The target is a bacterial HAD hydrolase family protein.

Target sequence: MIRVLALDVDGVLTNGEVVLDEAGRESKALFFRDIDAIFAARRKGLDVVLVTGEETPIVDAIARKLEIEHVYAGHRDKAAAVHGVSTALDVPLAQICYVGDAARDAPALELVGLGLAPADAAEEAKAAADRVLERCGGRGCVEEALRIIFAGK

Starting minibinder sequence: QSEEERKLEELEAALEGTDFAKFENAEELLAEFERILRELDIGVELTEKDVARIAKAYEYAKEGIGGPEGQEDIVSAAMKIVRKKLRR

Co-folded model of the target and the binder:
């Protein structure tokens, strides 16, 4: 039984793009169906956390928008990060689902109980995942992941 | 229920019945896992990468999550590898 959904930000919650203005300020887009799915899942008792290699104001803004309390920012070693989630929340790795899209996510995808990669993920992430999702990052892959998690209940 | 599903259920039960806390290192765990695979006639071979994955789960379980939860992580890692190999 999955108790925690751990999400990479870029290429999972977003489509992996960043919009830059002339001052170098970054913008990212979130998909409302994924947002709604996260809130619904939390009402059903699933913990949702963010795991990202970035420590930027936009990550903070995303966490606030999603009302996510636990953000594991600045971790380029994603396997160590998901192990840290397991320790901090006192939840076995076997009960964690991780969604990641990049080659650097592969060790985390292999380590957790359920590793999922969006349809447009890197080949290394797809190979490491337990399942490759039909939806792309920033376009419903999180909603799909949540359907898989709750179908297993 | 396919024969594959039955073998997976038997494997999971055997792993859950194994007291991993009695092992001194990952090599002893891996030897027992291979013995169970042979006993159940599960014809998968563990690659060097597979061995490393199970060893990592063991080391995390030993260092941070004692007791039943650490055992669950080891069983989960082993089952993921076998499921993936049987679906090829």
């Amino acid at each position: 039984m999955i108790r925690v959904l751990a999400l990479d930000v870029d290429g999972v919650l977003t489509n992996g793009e960043v919009v830059l203005d002339e001052a170098g300020r970054e913008s990212k887009a979130l998909f409302f169906r994924d947002i709604d799915a996260i809130f619904a899942a939390r009402r059903k008792g699933l913990d949702v956390v963010l795991v990202t290699g970035e420590e930027t104001p936009i990550v903070d803004a995303i966490a606030r928008k999603l009302e996510i309390e636990h953000v594991y920012a600045g971790h380029r070693d994603k396997a160590a990060a998901v192990h840290g989630v397991s320790t901090a929340l006192d939840v076995p790795l076997a009960q964690i689902c991780y969604v990641g899209d990049a080659a650097r996510d592969a060790p985390a995808l292999e380590l957790v109980g359920l590793g999922l990669a969006p349809a447009d993920a890197a080949e290394e992430a797809k190979a490491a995942a337990d399942r490759v999702l039909e939806r792309c990052g920033g376009r419903g892959c999180v909603e799909e992941a949540l359907r898989i998690i709750f179908a297993g209940k | 229920q396919s024969e594959e599903e039955r073998k997976l259920e038997e494997l999971e039960a055997a792993l859950e019945g194994t007291d991993f806390a009695k092992f001194e290192n990952a090599e002893e765990l891996l030897a027992e896992f291979e013995r169970i695979l042979r006993e159940l006639d599960i014809g998968v071979e563990l690659t060097e990468k597979d061995v490393a994955r199970i060893a990592k789960a063991y080391e995390y379980a030993k260092e941070g999550i004692g007791g039943p939860e650490g055992q669950e992580d080891i069983v989960s890692a082993a089952m993921k590898i076998v499921r993936k190999k049987l679906r090829r």

Nothing here was measured in an experiment: all structures and effects on binding came from computer predictions.

## Variant 1: A77V

Swapping A77V into the binder's fourth helix was predicted to strengthen binding. The alanine had made no consistent contact with the target, whereas valine reached the target's L111. Its extra methyl groups probably covered hydrophobic surface that alanine was too short to touch. This variant became the parent sequence.

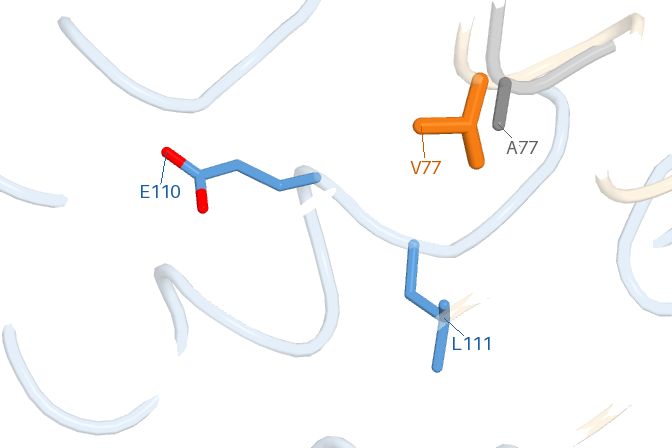
A77V near target E110 and L111, with the old side chain in gray, the new one in orange and target residues in blue. Only one of the repeated predictions is pictured each time, with dashes for its possible hydrogen bonds; the discussion ignores those that don't recur across predictions.

## Variant 2: S76H

With S76H, at the neighboring position, predicted binding was essentially unchanged. Serine had rested against target A94; histidine also reached L93 and hydrogen-bonded to the L111 backbone. Binder K80 gained contact with target E110, but binder Y60 left target L111, and binder E72 lost its contacts with target A94 and Q95. These changes may have canceled out, and the parent sequence was retained.

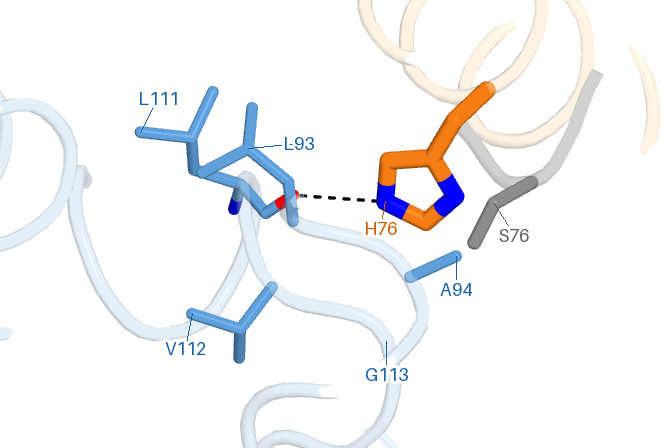
S76H with target L93, A94, L111, V112 and G113.

## Variant 3: A57T and S76H

Pairing A57T, in the third helix, with S76H gave a predicted gain. A57 had only grazed target L111, while threonine settled against target H83. H76 again lay against target L93 and A94, now hydrogen-bonding to the backbones of both L111 and V112. Binder R53 also reached target L111, and the earlier losses at binder Y60 and E72 recurred.

Since S76H alone had made little difference, the gain appeared to need T57, though whether T57 would suffice alone was not tested. Both swaps entered the parent sequence.

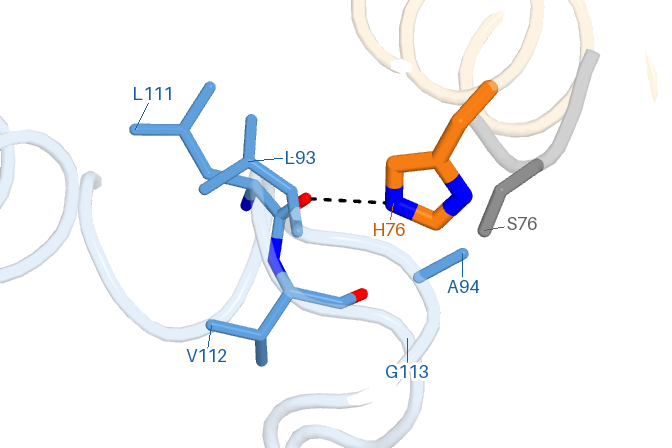
The S76H swap of this pair, with target L93, A94, L111, V112 and G113.

## Variant 4: E69D

The calculation favored E69D, in the loop before the binder's fourth helix. Glutamate had touched target P92 but also brought its negative charge close to target D90. Aspartate, one carbon shorter, made no persistent contact with the target. Relief of the repulsion probably outweighed the lost packing, and D69 was carried forward.

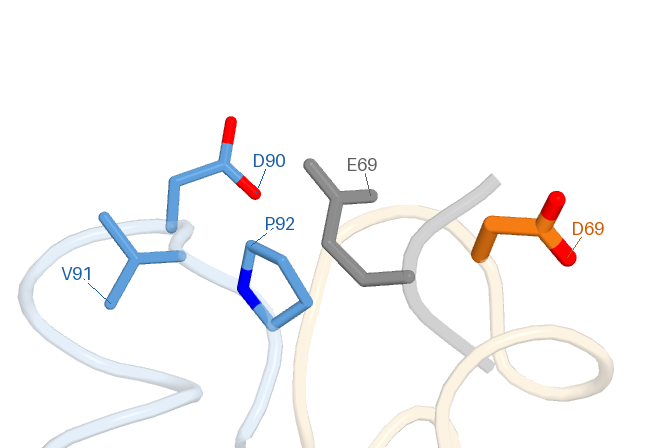
E69D beside target D90, V91 and P92.

## Variant 5: D73Q

D73Q, in the fourth helix, was predicted to weaken binding. Like aspartate, glutamine touched target L93 and hydrogen-bonded to its backbone, and it added contact with P92 and a hydrogen bond to S86. However, binder G66 and G67 lost their backbone hydrogen bonds to target T87 and S86, and binder H76 lost its bond to target V112. The longer side chain may have made its new contacts by displacing its neighbors. The parent sequence kept D73.

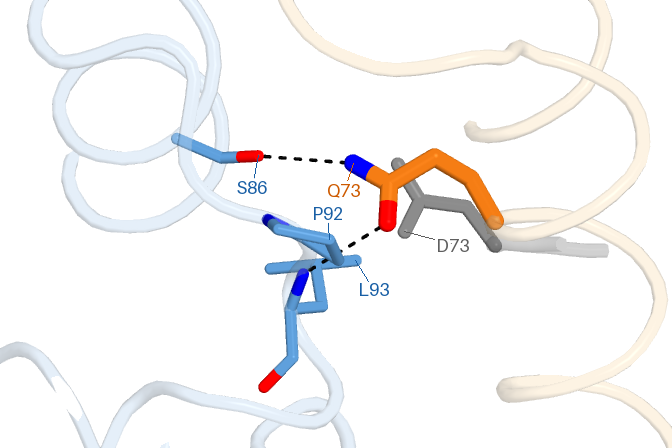
D73Q with target S86, P92 and L93.

## Variant 6: A26P and K49M

Together, A26P in the second helix and K49M in the third left predicted binding about the same. Neither alanine nor proline at position 26 engaged the target. K49 had formed a salt bridge with target E110, which uncharged methionine did not replace with any lasting contact. That bridge therefore seemed dispensable, although the two swaps could have offset each other. Neither was kept.

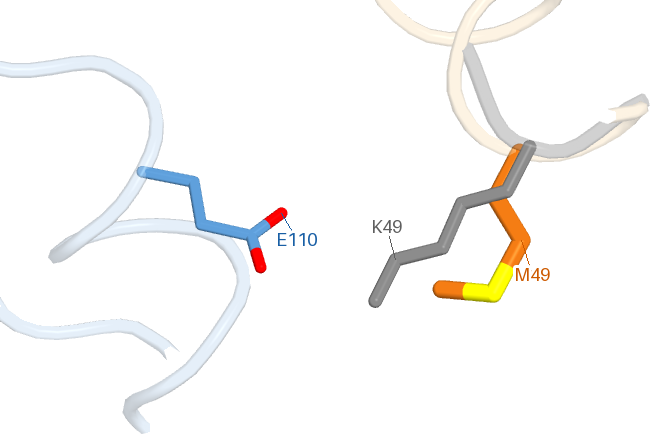
The K49M swap of this pair, near target E110.

## Variant 7: G64Q

Predicted binding was reduced by G64Q, in the loop after the third helix. Glycine and glutamine both merely brushed target T87, but the rest of the loop suffered: G66 and G67 lost their bonds to target T87 and S86, P68 left target D90, and D69 came close to that same negative charge. A new salt bridge from binder K56 to target D77 did not make up the difference. Glycine may have permitted a turn that glutamine strained, and it stayed in the parent sequence.

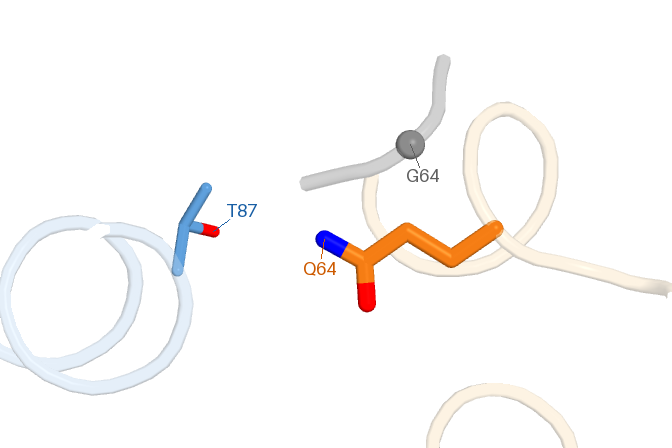
G64Q next to target T87.

## Variant 8: D50S

The calculation was indifferent to D50S, in the third helix. Neither side chain made regular contact with the target, which probably explains why removing the charge mattered so little. The swap was not adopted.

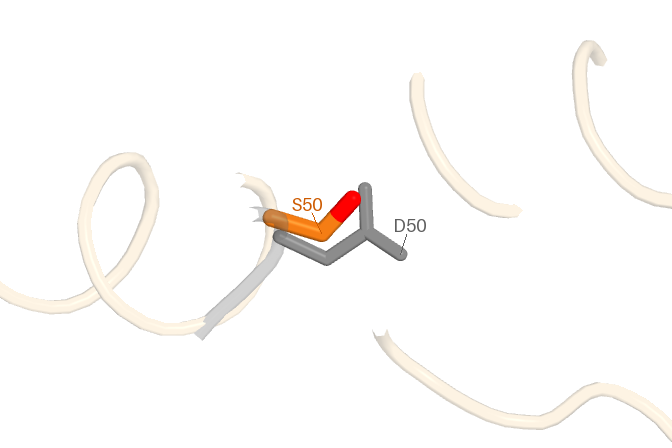
D50S, with no target residue close enough to be drawn.

## Variant 9: P68A

The loop variant P68A was predicted to bind worse. Proline had nestled against target D90, V91 and P92, whereas alanine offered only a backbone hydrogen bond to D90. Proline's ring both supplies nonpolar surface and restricts the backbone, and either property could have been missed. P68 was retained.

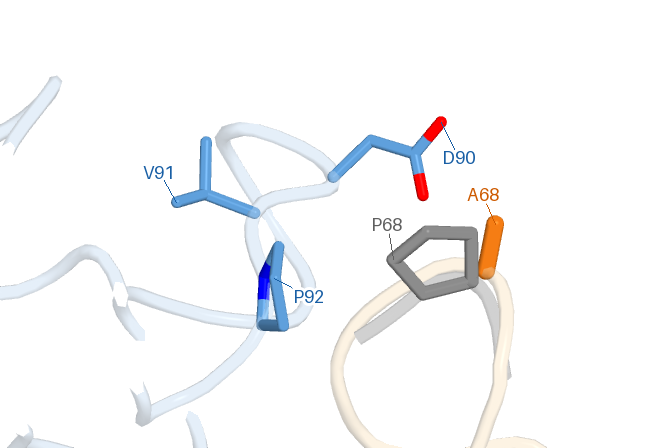
P68A with target D90, V91 and P92.

## Variant 10: K84R

K84R, late in the fourth helix, brought no appreciable change in predicted binding. Lysine had formed a salt bridge with target E110 and a hydrogen bond to the A127 backbone. Arginine gave up the bridge but bonded to the backbones of both A127 and A128, apparently an even trade between two long, positive side chains. The parent sequence kept lysine.

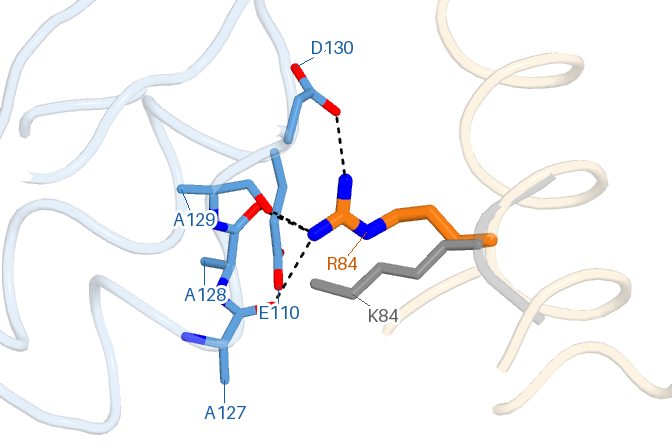
K84R with target E110, A127, A128, A129 and D130.

## Variant 11: Y60E

A large predicted loss followed Y60E, in the third helix. Tyrosine had lain against target H83. Glutamate still touched that histidine and even hydrogen-bonded to it, so the contacts alone did not explain the size of the loss. A flexible, charged side chain was plausibly a poor substitute for a broad aromatic ring, and the swap was dropped.

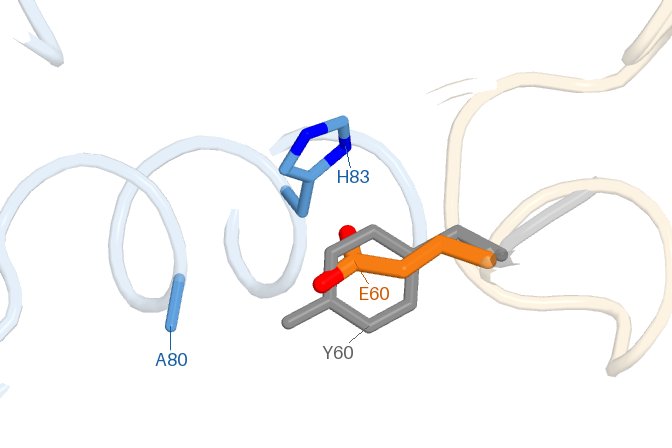
Y60E near target A80 and H83.

## Variant 12: K80L

K80L, in the fourth helix, was strongly disfavored by the calculation. Lysine had stretched along target E110, hydrogen-bonded to the L109 and V112 backbones, and formed a salt bridge with D130. Leucine touched only target L111, which binder R53 no longer reached. Backbone carbonyls and an acidic side chain suit a positive amino group, and hydrophobic contact apparently could not replace that network. K80 stayed.

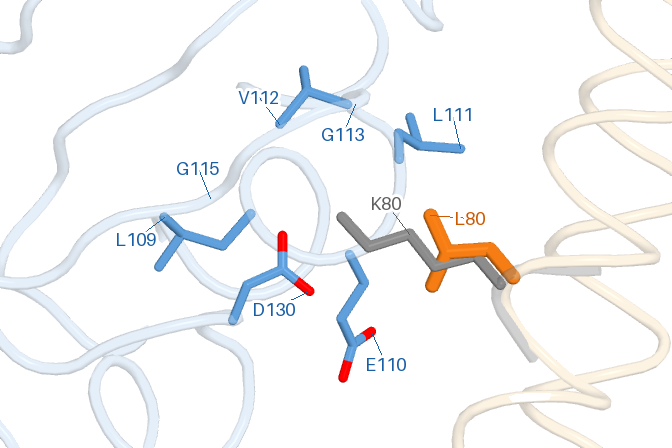
K80L with target L109, E110, L111, V112, G113, G115 and D130.

## Variant 13: P68Y

Placing tyrosine in the loop with P68Y was predicted to weaken binding. It preserved proline's contacts with target D90 and P92 and added a backbone hydrogen bond to D90, but missed V91. Binder I65 reached target T87, while G66 and G67 lost their backbone bonds to the target. With both a smaller and a larger replacement disfavored, proline's particular shape and rigidity seemed to matter more than bulk. The parent sequence was unchanged.

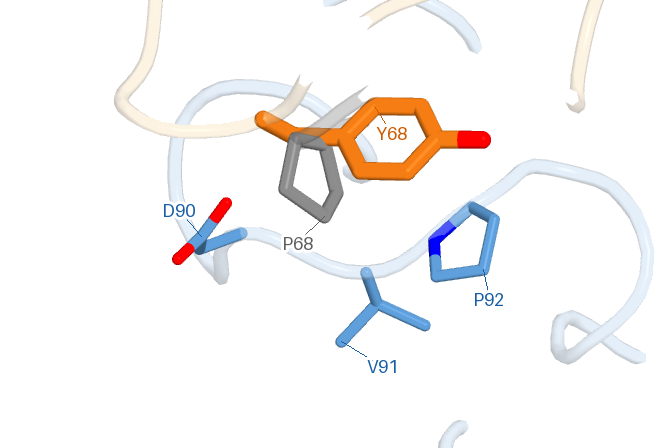
P68Y beside target D90, V91 and P92.

## Variant 14: Y60N

Predicted binding was sharply reduced with Y60N. The binder adopted a different pose, in which asparagine had left tyrosine's partner, target H83, and only skimmed target P107. Because asparagine is neutral, the trouble at this position was unlikely to be negative charge alone. The variant was set aside.

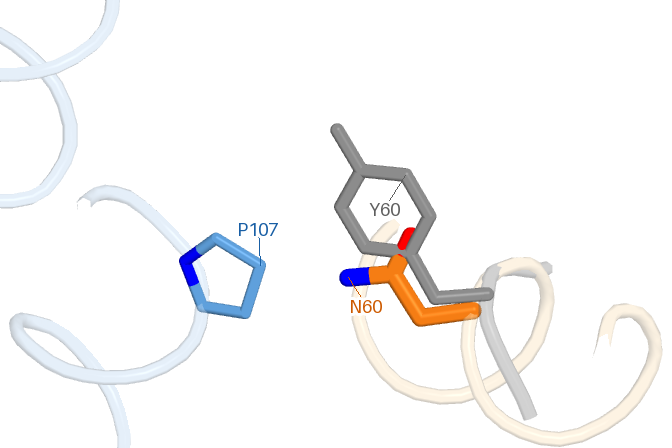
Y60N near target P107, with the old binder laid onto the new pose.

## Variant 15: Y60D

The Y60D variant was predicted to bind much worse. Aspartate hardly reached target H83, where tyrosine had rested, and binder R53 and V77 both lost contact with target L111. All three smaller, polar replacements thus fared badly, suggesting that the ring helped seat the binder as a whole. Y60 remained.

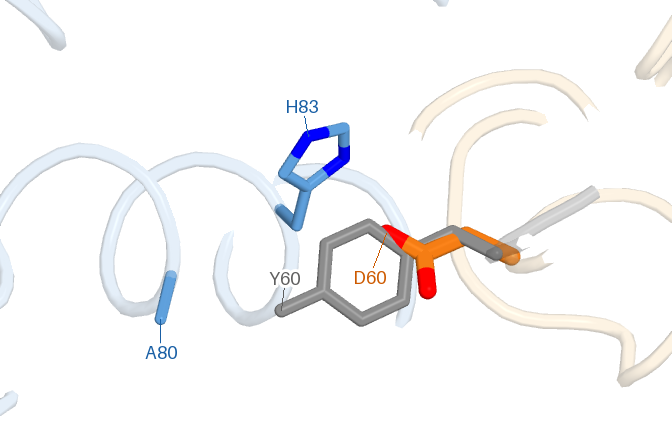
Y60D near target A80 and H83.

## Variant 16: G66S

G66S, in the loop, gave a predicted loss. Serine preserved glycine's backbone hydrogen bond to target T87, so the contacts offered no explanation. Glycine can adopt backbone angles that are costly for other residues, which may have mattered here. The swap was not kept.

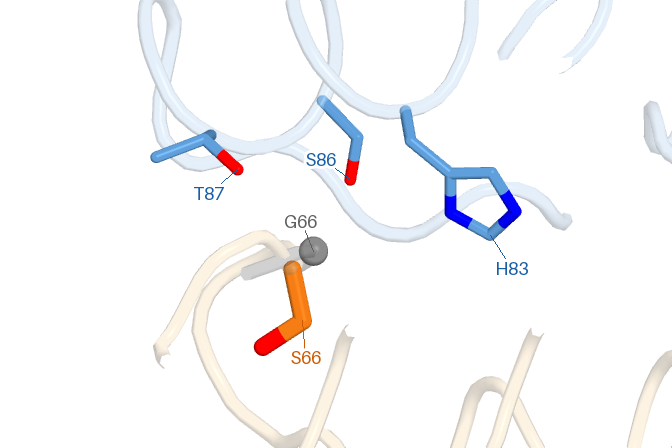
G66S with target H83, S86 and T87.

## Variant 17: G66N

The calculation disfavored G66N. Asparagine lost glycine's bond to target T87 and found no steady substitute. Binder G67 also lost its bond to target S86, and P68 pulled away from target D90 and V91. Together with the serine result, this suggested that the loop fitted best without a side chain here. The parent sequence kept G66.

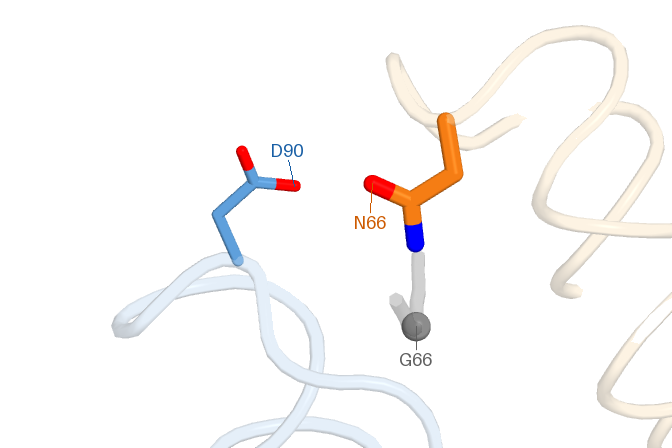
G66N near target D90, with the old binder laid onto the new pose.

## What the predictions favored

The best design overall was variant 4, carrying A57T, E69D, S76H and A77V. It was predicted to bind far better than the starting design, with a confidently modelled interface.

Final sequence: QSEEERKLEELEAALEGTDFAKFENAEELLAEFERILRELDIGVELTEKDVARIAKTYEYAKEGIGGPDGQEDIVHVAMKIVRKKLRR

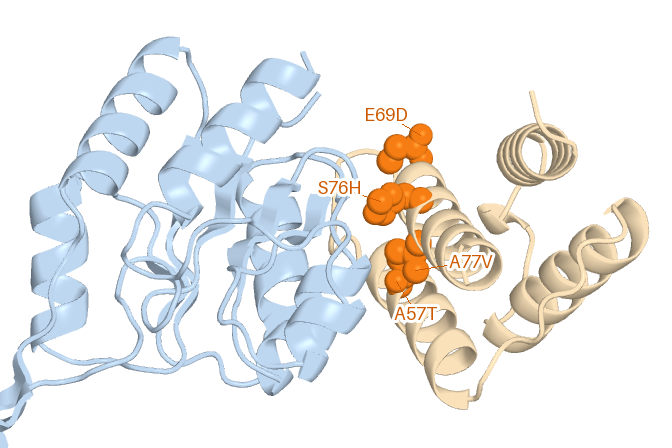
The final complex, with the target in pale blue, the binder in pale orange and side chains that differ from the start as orange spheres.

The predictions depended most on two binder residues: aromatic Y60 against target H83, and long, positive K80 reaching target D130 and the L109 and V112 backbones. Around them, they favored a small hydrophobic V77 against target L111 and a short, acidic D73 at the L93 backbone. H76, which bridged target L93 and A94 to the L111 and V112 backbones, was favored when paired with T57, although T57 had no steady contact in the final model.

In the binder's loop, the calculation preferred glycine at 64 and 66 and proline at 68, an arrangement that let the backbone bond to target S86 and T87 while the proline ring met D90 to P92. Binder K49, R53 and K84 supplied positive charge around target E110, though the bridges from K49 and K84 each appeared expendable.

The predictions argued against smaller polar residues at binder position 60, a hydrophobic replacement for K80, a longer side chain at 73, swaps of the tested loop glycines or proline, and an acidic side chain long enough to approach target D90.